A binder for this site on an ABC transporter ATPase from Flavobacteriales has to satisfy several kinds of chemistry at once. Aromatic and aliphatic side chains lie among charged ones, on a surface built from helices, strands and loops. Covering the greasy parts also strips water from their polar neighbors, which then need new partners.

The target sequence is: MLVDFKSLNKNSRVWVFQSVTLIDDYIVETIKEKLTLFLSEWKSHQNNVKSSFEIISNTFIIIAVDENNLVSGCSIDSLVNFVKELENTHDLQLLDKFHVKFIKNGEIHTLHLNDFKILCKKLKSDEKLVVYNNLINNINELENNWKVDIRNSWHNRFLI

The starting design, a helical minibinder of 85 residues, is: SREEKAKKILESIAGYLKMLLAYKLTPQTAKQFIRSKVLDAGFSEEDIKKYDELFLKILNKSLDHDGDLSKEAKEVKDFIKEKLQ

Predicted structure:
Amino acid sequence: MLVDFKSLNKNSRVWVFQSVTLIDDYIVETIKEKLTLFLSEWKSHQNNVKSSFEIISNTFIIIAVDENNLVSGCSIDSLVNFVKELENTHDLQLLDKFHVKFIKNGEIHTLHLNDFKILCKKLKSDEKLVVYNNLINNINELENNWKVDIRNSWHNRFLI
Amino acid sequence: SREEKAKKILESIAGYLKMLLAYKLTPQTAKQFIRSKVLDAGFSEEDIKKYDELFLKILNKSLDHDGDLSKEAKEVKDFIKEKLQ
């Protein structure tokens, strides 16, 4: 059951799917329509699941579900298959694990992990580097721990 | 049975790790899949924190081009088996 994103409680489970490339505005609108249909019919353990989505900066597809009911592995499998269908239909990379999104001069930048490590080696000890930490679990973390200085993210391991 | 439930959980976890290495899951989604199985089994918050630490090891290995997750997968499997006994 699709609800307003702000109506979900803060312990609601969240997934962030980042696109390697910018998603064209036309494709963003098409994805919103597909998400609306998918989330309207999404069930877990025969119960309707309260869910919502946001697409941010033509880059991040954020899906959230109410944690009050169990979310089974079967429901998660259908979500992953839906995302794979978006990749194939729109020629996107939403399941990539080797690119890092970060903020430089107020803009979103993307580097392959190997190039990101080089950037980190040049980082001064007191220089801030805001990264998108997609290893967040719920809406509270999305609000407070998603865009964070690298030292507060799992990316801190690249500061050697 | 409890043994059959444990076997199904472990099979799911192995499948999720395999999908992560094949670019079919993000690290976040793989973490959430496995975490969901642990929560469905009724594990405590302390168990969840231990799982989060184990997943950081999985993440690190998955960033290697041809990473071998057999040790990390065994650690997660042993953790699940112990808690389901």

Every structure and every effect on binding described here is computed, not measured. Each mutant is made from the best binder so far, called the reference, and compared with it. The starting design is the first reference.

The first mutant combines Phe33→Trp and Asp40→Glu in the binder's second helix. Phe33 rests against target Ile76, while Asp40 only grazes target Leu70. Predicted binding is reduced, and the mutant cannot be placed reliably on the target. The larger indole may fit poorly beside Ile76, though the two mutations are not separated here.

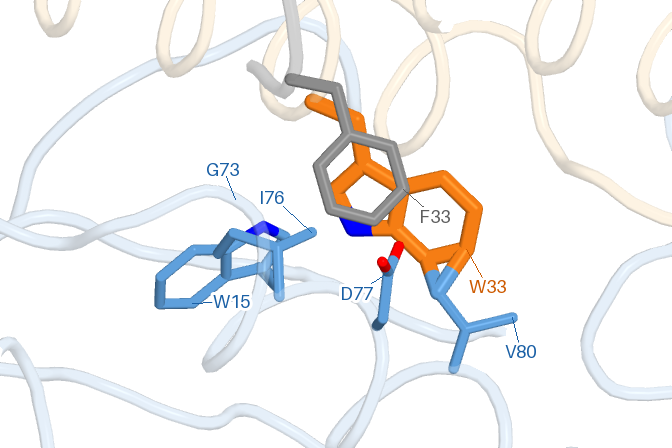
Phe33→Trp near target Trp15, Ile76 and Val80, with the old side chain in gray, the new one in orange and target residues in blue. Here and below, any dashes link polar atoms that lie close in one sampled model; the text counts only contacts that most of the models share.

Phe33→Ile, made alone, exchanges the ring that contacts target Ile76 for a branched aliphatic group. This mutant underperforms in silico. No dependable complex emerges, but the result suggests that hydrophobicity alone is not what position 33 needs.

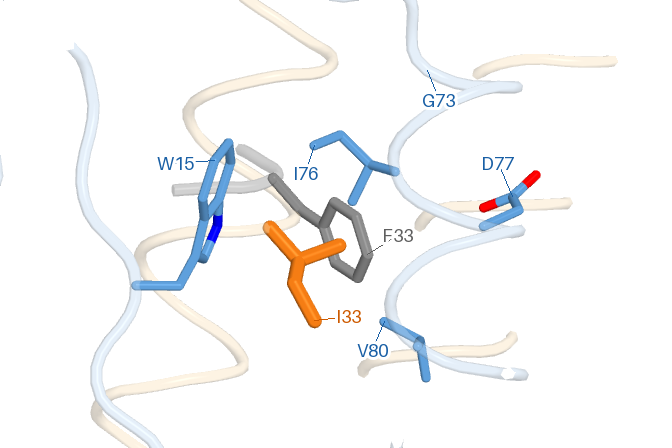
Phe33→Ile beside target Trp15, Ile76 and Val80.

Tyr16→Lys and Leu56→Asn alter the first and third helices. Tyr16 brushes target Gly73 and Asp77, and Leu56 lightly touches target Leu135 and Trp154. The pair reduces predicted binding and leaves the binding mode uncertain. Since neither original residue makes much contact, the cost may lie in how the binder's own helices fit together.

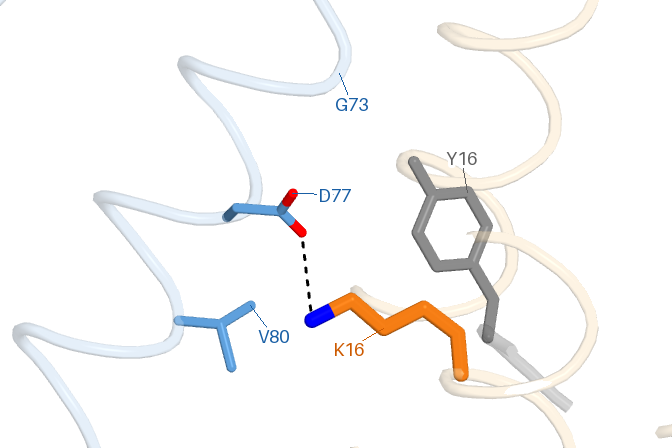
Tyr16→Lys near target Gly73, Asp77 and Val80.

Gln28→Val and Gln32→Asp change successive turns of the second helix. Gln28 hydrogen-bonds to the target backbone at Val14, Val16, Asn134 and Ile136, and Gln32 lies against target Arg13 and Trp15. In silico, the mutant underperforms the reference. Its contacts cannot be assigned with confidence, but a valine side chain cannot form hydrogen bonds, so loss of the Gln28 amide is a likely contributor.

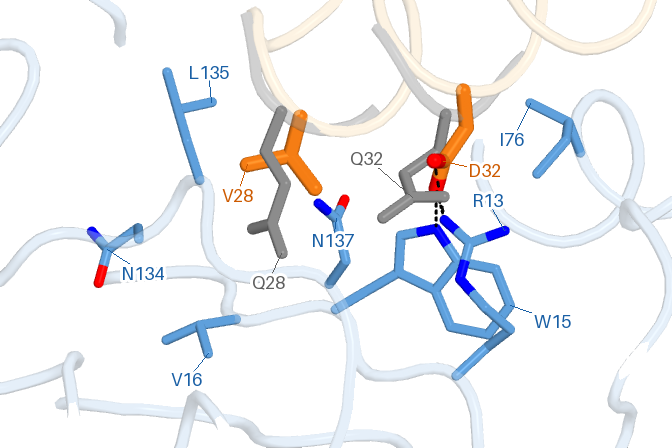
Gln28→Val and Gln32→Asp among target Arg13, Trp15, Val16 and Asn134.

Lys37→Asn replaces a second-helix residue that has no consistent contact with the target. Predicted binding is reduced, with no well-defined complex. The contacts do not explain this, although asparagine is generally less at home in a helix than lysine.

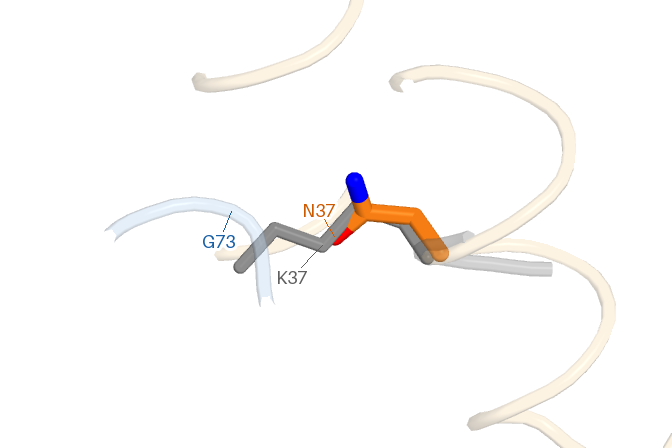
Lys37→Asn with target Gly73.

Asp40→Glu is next paired with Asn60→Asp. Asp40 just reaches target Leu70, while Asn60, in the third helix, lies against target Arg157 and hydrogen-bonds to it. Predicted binding is improved, and both mutations pass into the reference. Asp60 now forms a salt bridge with Arg157, whereas Glu40 has no steady partner. Aspartate keeps nearly the shape of asparagine while adding a complementary charge, which is the likelier source of the gain, though it is not tested alone.

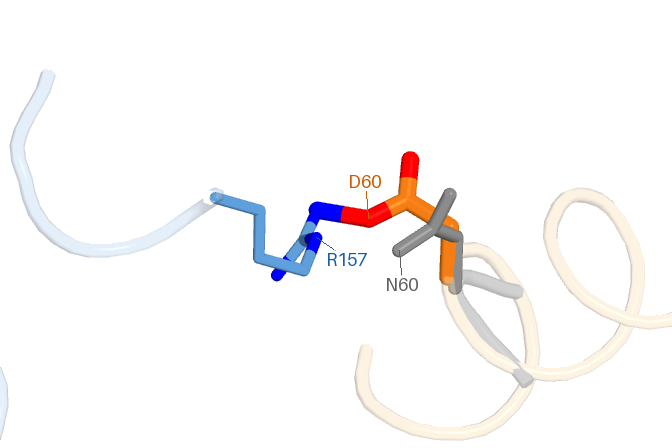
Asn60→Asp beside target Arg157.

Phe33→Thr and Ser36→Asp come together in the second helix. In the current reference, Phe33 contacts target Ile76 and Val80, and Ser36 only skims target Arg13, Val71 and Ile76. This mutant outperforms the reference by a wide margin in silico and replaces it.

Asp36 makes a salt bridge with target Arg13, hydrogen-bonds to the backbone of target Val71 and rests on target Leu70. Thr33 keeps only a light touch on Ile76. Nearby, binder Gln32 gains a hydrogen bond to Arg13, and binder Leu39 settles against Leu70. The carboxylate plausibly ties a target strand and loop to the helix, while the smaller residue at 33 may let that helix seat differently. Neither mutation can take the credit alone.

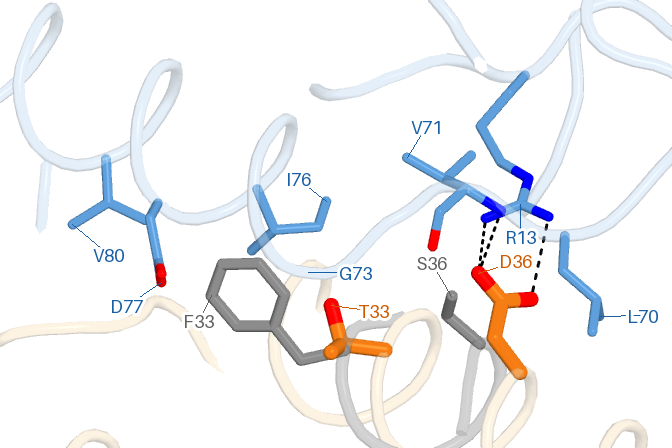
Ser36→Asp and Phe33→Thr with target Arg13, Leu70, Val71 and Ile76.

Pro27→Trp puts a large aromatic group at the start of the second helix, where proline sits against target Lys97. Predicted binding is sharply reduced. Trp27 still contacts Lys97, and some contacts appear elsewhere, but binder Thr26, Gln28 and Thr29 lose their packing against target Phe17, Leu135 and Trp15, respectively. The bulky ring seems to shift this closely fitted segment.

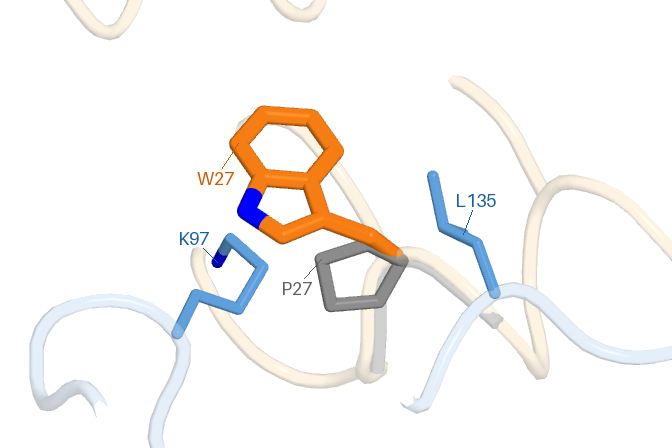
Pro27→Trp near target Lys97 and Leu135.

Leu63→Glu introduces a charge in the third helix, where leucine nestles among target Lys97, Phe98, Leu113 and Trp154. The mutant underperforms heavily in silico. Glu63 retains only Leu113, and distant contacts also go, including the hydrogen bond from binder Asp36 to target Val71. A carboxylate is probably too costly to dehydrate in this largely nonpolar patch, even with a lysine nearby.

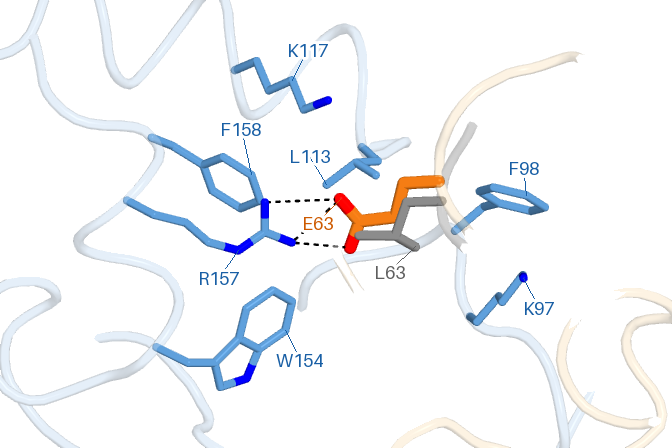
Leu63→Glu among target Lys97, Phe98, Leu113 and Trp154.

Gln28→Met and Leu56→Gln change the amide that bonds to the target backbone and the leucine that grazes target Leu135, Trp154 and Arg157. Together they greatly reduce predicted binding, and no trustworthy arrangement is found. Methionine has about the reach of glutamine without its donor and acceptor, which suggests that filling the space at 28 is not enough. Gln56 may add to the loss.

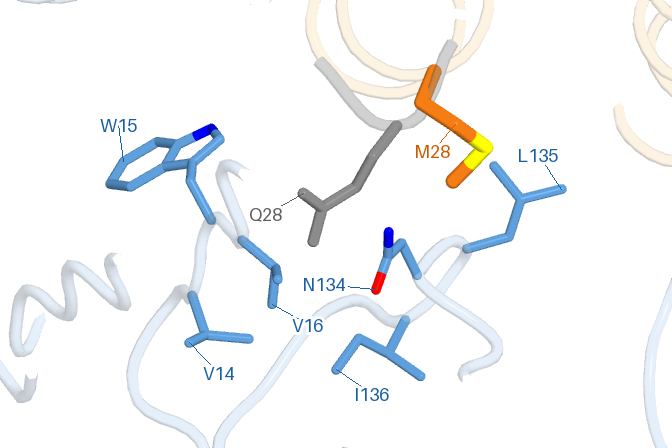
Gln28→Met, with the mutant overlaid on the reference's pose, near target Val14, Val16, Asn134 and Ile136.

Tyr23→Gly removes a side chain from the loop between the first two helices, where it lies against target Lys97 and Phe98. The mutant outperforms the reference in silico, and Gly23 is carried forward. Glycine makes only glancing contact with target Leu95 and Lys97, and the backbone hydrogen bond between binder Ser62 and Lys97 disappears, but binder Lys24 now meets target Lys84. Glycine's wider range of backbone angles may let the loop settle more comfortably, outweighing the lost aromatic contact.

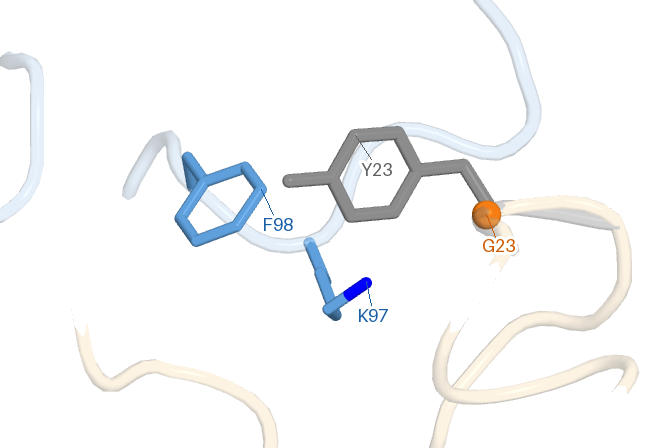
Tyr23→Gly beside target Lys97 and Phe98.

Leu63→Glu is now made in the Gly23 background, where the leucine still touches target Lys97, Phe98, Leu113 and Trp154. Predicted binding is reduced. Once more Glu63 keeps only Leu113, so the apparent preference for a nonpolar residue here survives the change in the loop.

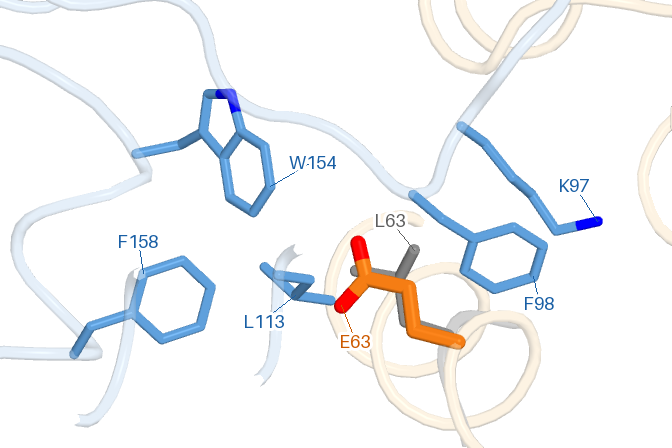
Leu63→Glu in the Gly23 background, with target Phe98, Leu113 and Trp154.

Gln28→Asp and Gln32→Ser shorten both glutamines. In this reference Gln28 keeps its bonds to the target backbone, while Gln32 hydrogen-bonds to target Arg13 and Trp15 and to the backbone of target Val14 and Ile136. In silico, the mutant underperforms by a large margin, and its position on the target is unresolved. Both replacements are polar, but they probably lack the reach and the arrangement of donors and acceptors that this network requires.

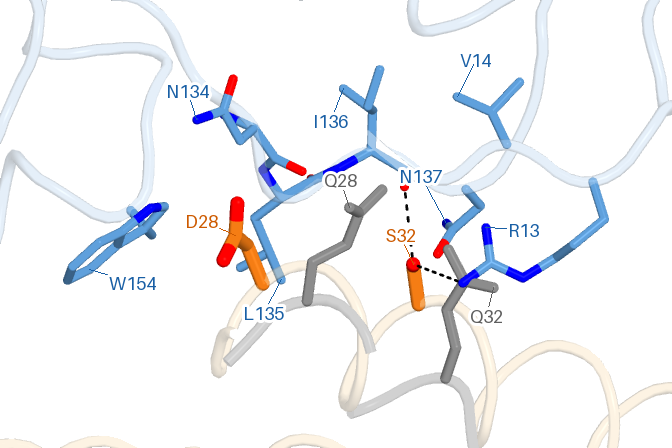
Gln28→Asp and Gln32→Ser near target Arg13, Val14, Asn134 and Ile136.

Leu21→Met and Leu59→Pro affect a first-helix residue that skims target Lys97 and a third-helix residue that leans on target Trp154. Predicted binding is strongly reduced, with no reliable model of the complex. Proline lacks the backbone NH needed within a helix, so distortion of the third helix is a reasonable suspicion, although Met21 cannot be cleared.

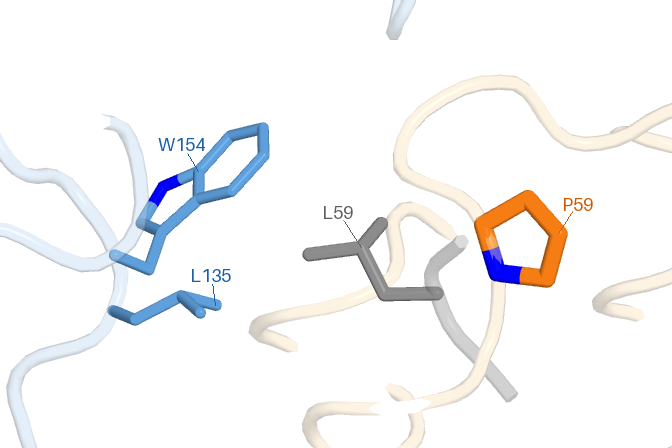
Leu59→Pro, with the mutant superimposed on the reference's pose, beside target Leu135 and Trp154.

Glu40→Lys and Leu63→Lys add positive charge at separate parts of the interface. Glu40 by now rests on target Leu70, and Leu63 occupies the patch around target Phe98 and Trp154. This combination underperforms severely in silico and yields no convincing placement. Lys63 would bring a charge to nonpolar surface beside target Lys97, so it probably shares the drawback of glutamate there. The charge reversal at 40 may also matter.

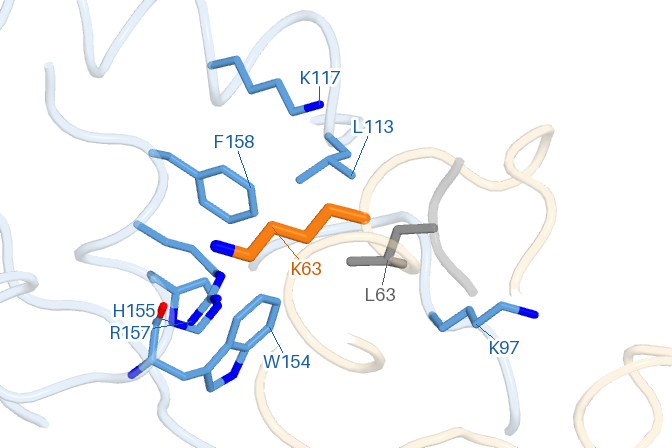
Leu63→Lys, with the mutant laid over the reference's pose, among target Lys97, Leu113, Lys117 and Trp154.

Gln32→Ser is also combined with Leu56→Lys. Gln32 bonds to target Arg13, Trp15 and nearby backbone, while Leu56 lies at the fringe of target Leu135, Trp154 and Arg157. Predicted binding is much reduced, and the bound geometry is uncertain. Serine is probably too short to maintain the glutamine's bonds. However, every mutant that makes position 56 polar also loses ground, always alongside another mutation, so the blame cannot be divided.

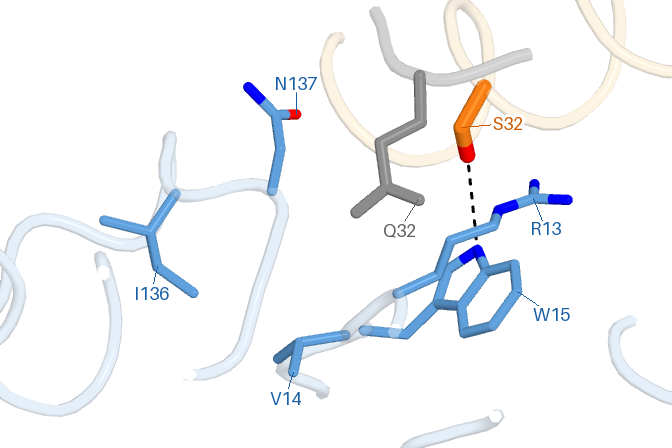
Gln32→Ser with target Arg13, Val14, Trp15 and Ile136.

Lys31→Leu and Thr33→Val make the second helix more hydrophobic. Lys31 brushes target Leu135, and Thr33 now sits against target Ile76. The mutant underperforms the reference greatly in silico. Both new residues keep those contacts, and binder Tyr16 gains a hydrogen bond to target Asp77. Yet binder Gln28 loses its bond to the target Val14 backbone, and binder Lys24 and Thr26 part from target Lys84 and Phe17. The local contacts offer no explanation, but the distant changes suggest that the binder sits differently.

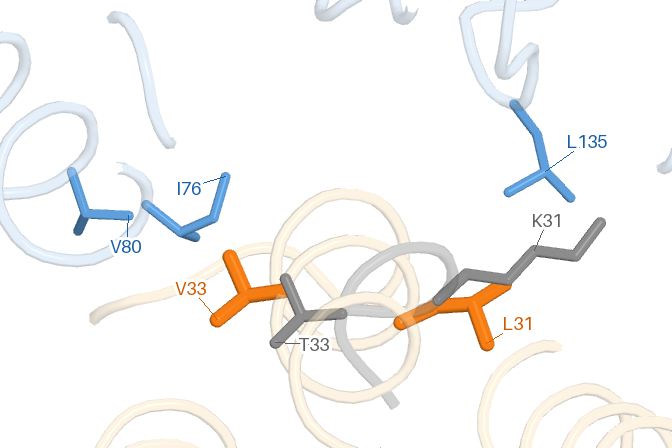
Thr33→Val and Lys31→Leu near target Ile76, Val80 and Leu135.

Asp60→Lys reverses the charge of the residue that forms a salt bridge with target Arg157. Predicted binding is steeply reduced. Lys60 hardly reaches the arginine, binder Asp36 loses its hold on target Leu70 and Val71, and binder Leu39 also leaves Leu70. Replacing attraction with repulsion is the likely cause, and this single mutation supports the case for an acid at 60.

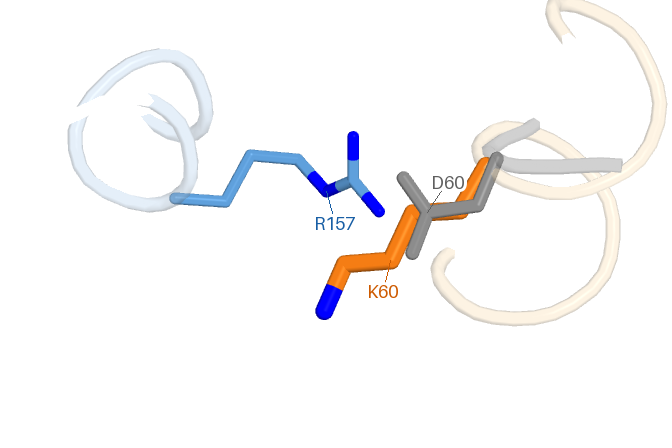
Asp60→Lys beside target Arg157.

The best design of the series carries Tyr23→Gly, Phe33→Thr, Ser36→Asp, Asp40→Glu and Asn60→Asp. It far outperforms the starting design in silico, and its interface is modelled with confidence.

Its sequence is: SREEKAKKILESIAGYLKMLLAGKLTPQTAKQTIRDKVLEAGFSEEDIKKYDELFLKILDKSLDHDGDLSKEAKEVKDFIKEKLQ

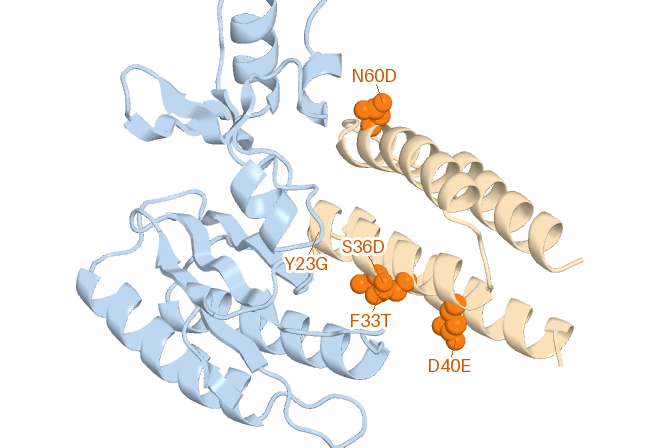
The final complex, with the target in pale blue, the binder in pale orange and the side chains that differ from the start as orange spheres.

For this target, the predictions favor a binder that combines backbone hydrogen bonds, salt bridges and nonpolar packing. Glutamines at binder positions 28 and 32 supply long amides that reach the target backbone around Val14 and Ile136 while lying against target Trp15. Aspartates at 36 and 60 pair with target Arg13 and Arg157. Leucines at 59 and 63 cover target Trp154, with Leu63 extending to target Phe98 and Leu113. Around these anchors, the predictions favor glycine in the loop at 23, proline at 27 and, in company with Asp36, a small threonine at 33.

The clearest things to avoid are a charge at 63, a positive residue at 60 and a bulky ring at 27. Paired mutations also argue, less directly, against shortening either glutamine or removing its amide, making position 56 polar, or placing proline within the third helix. Added size or hydrophobicity is no general route to better predicted binding here: the favored side chains match the particular charge, backbone group or nonpolar patch that they face.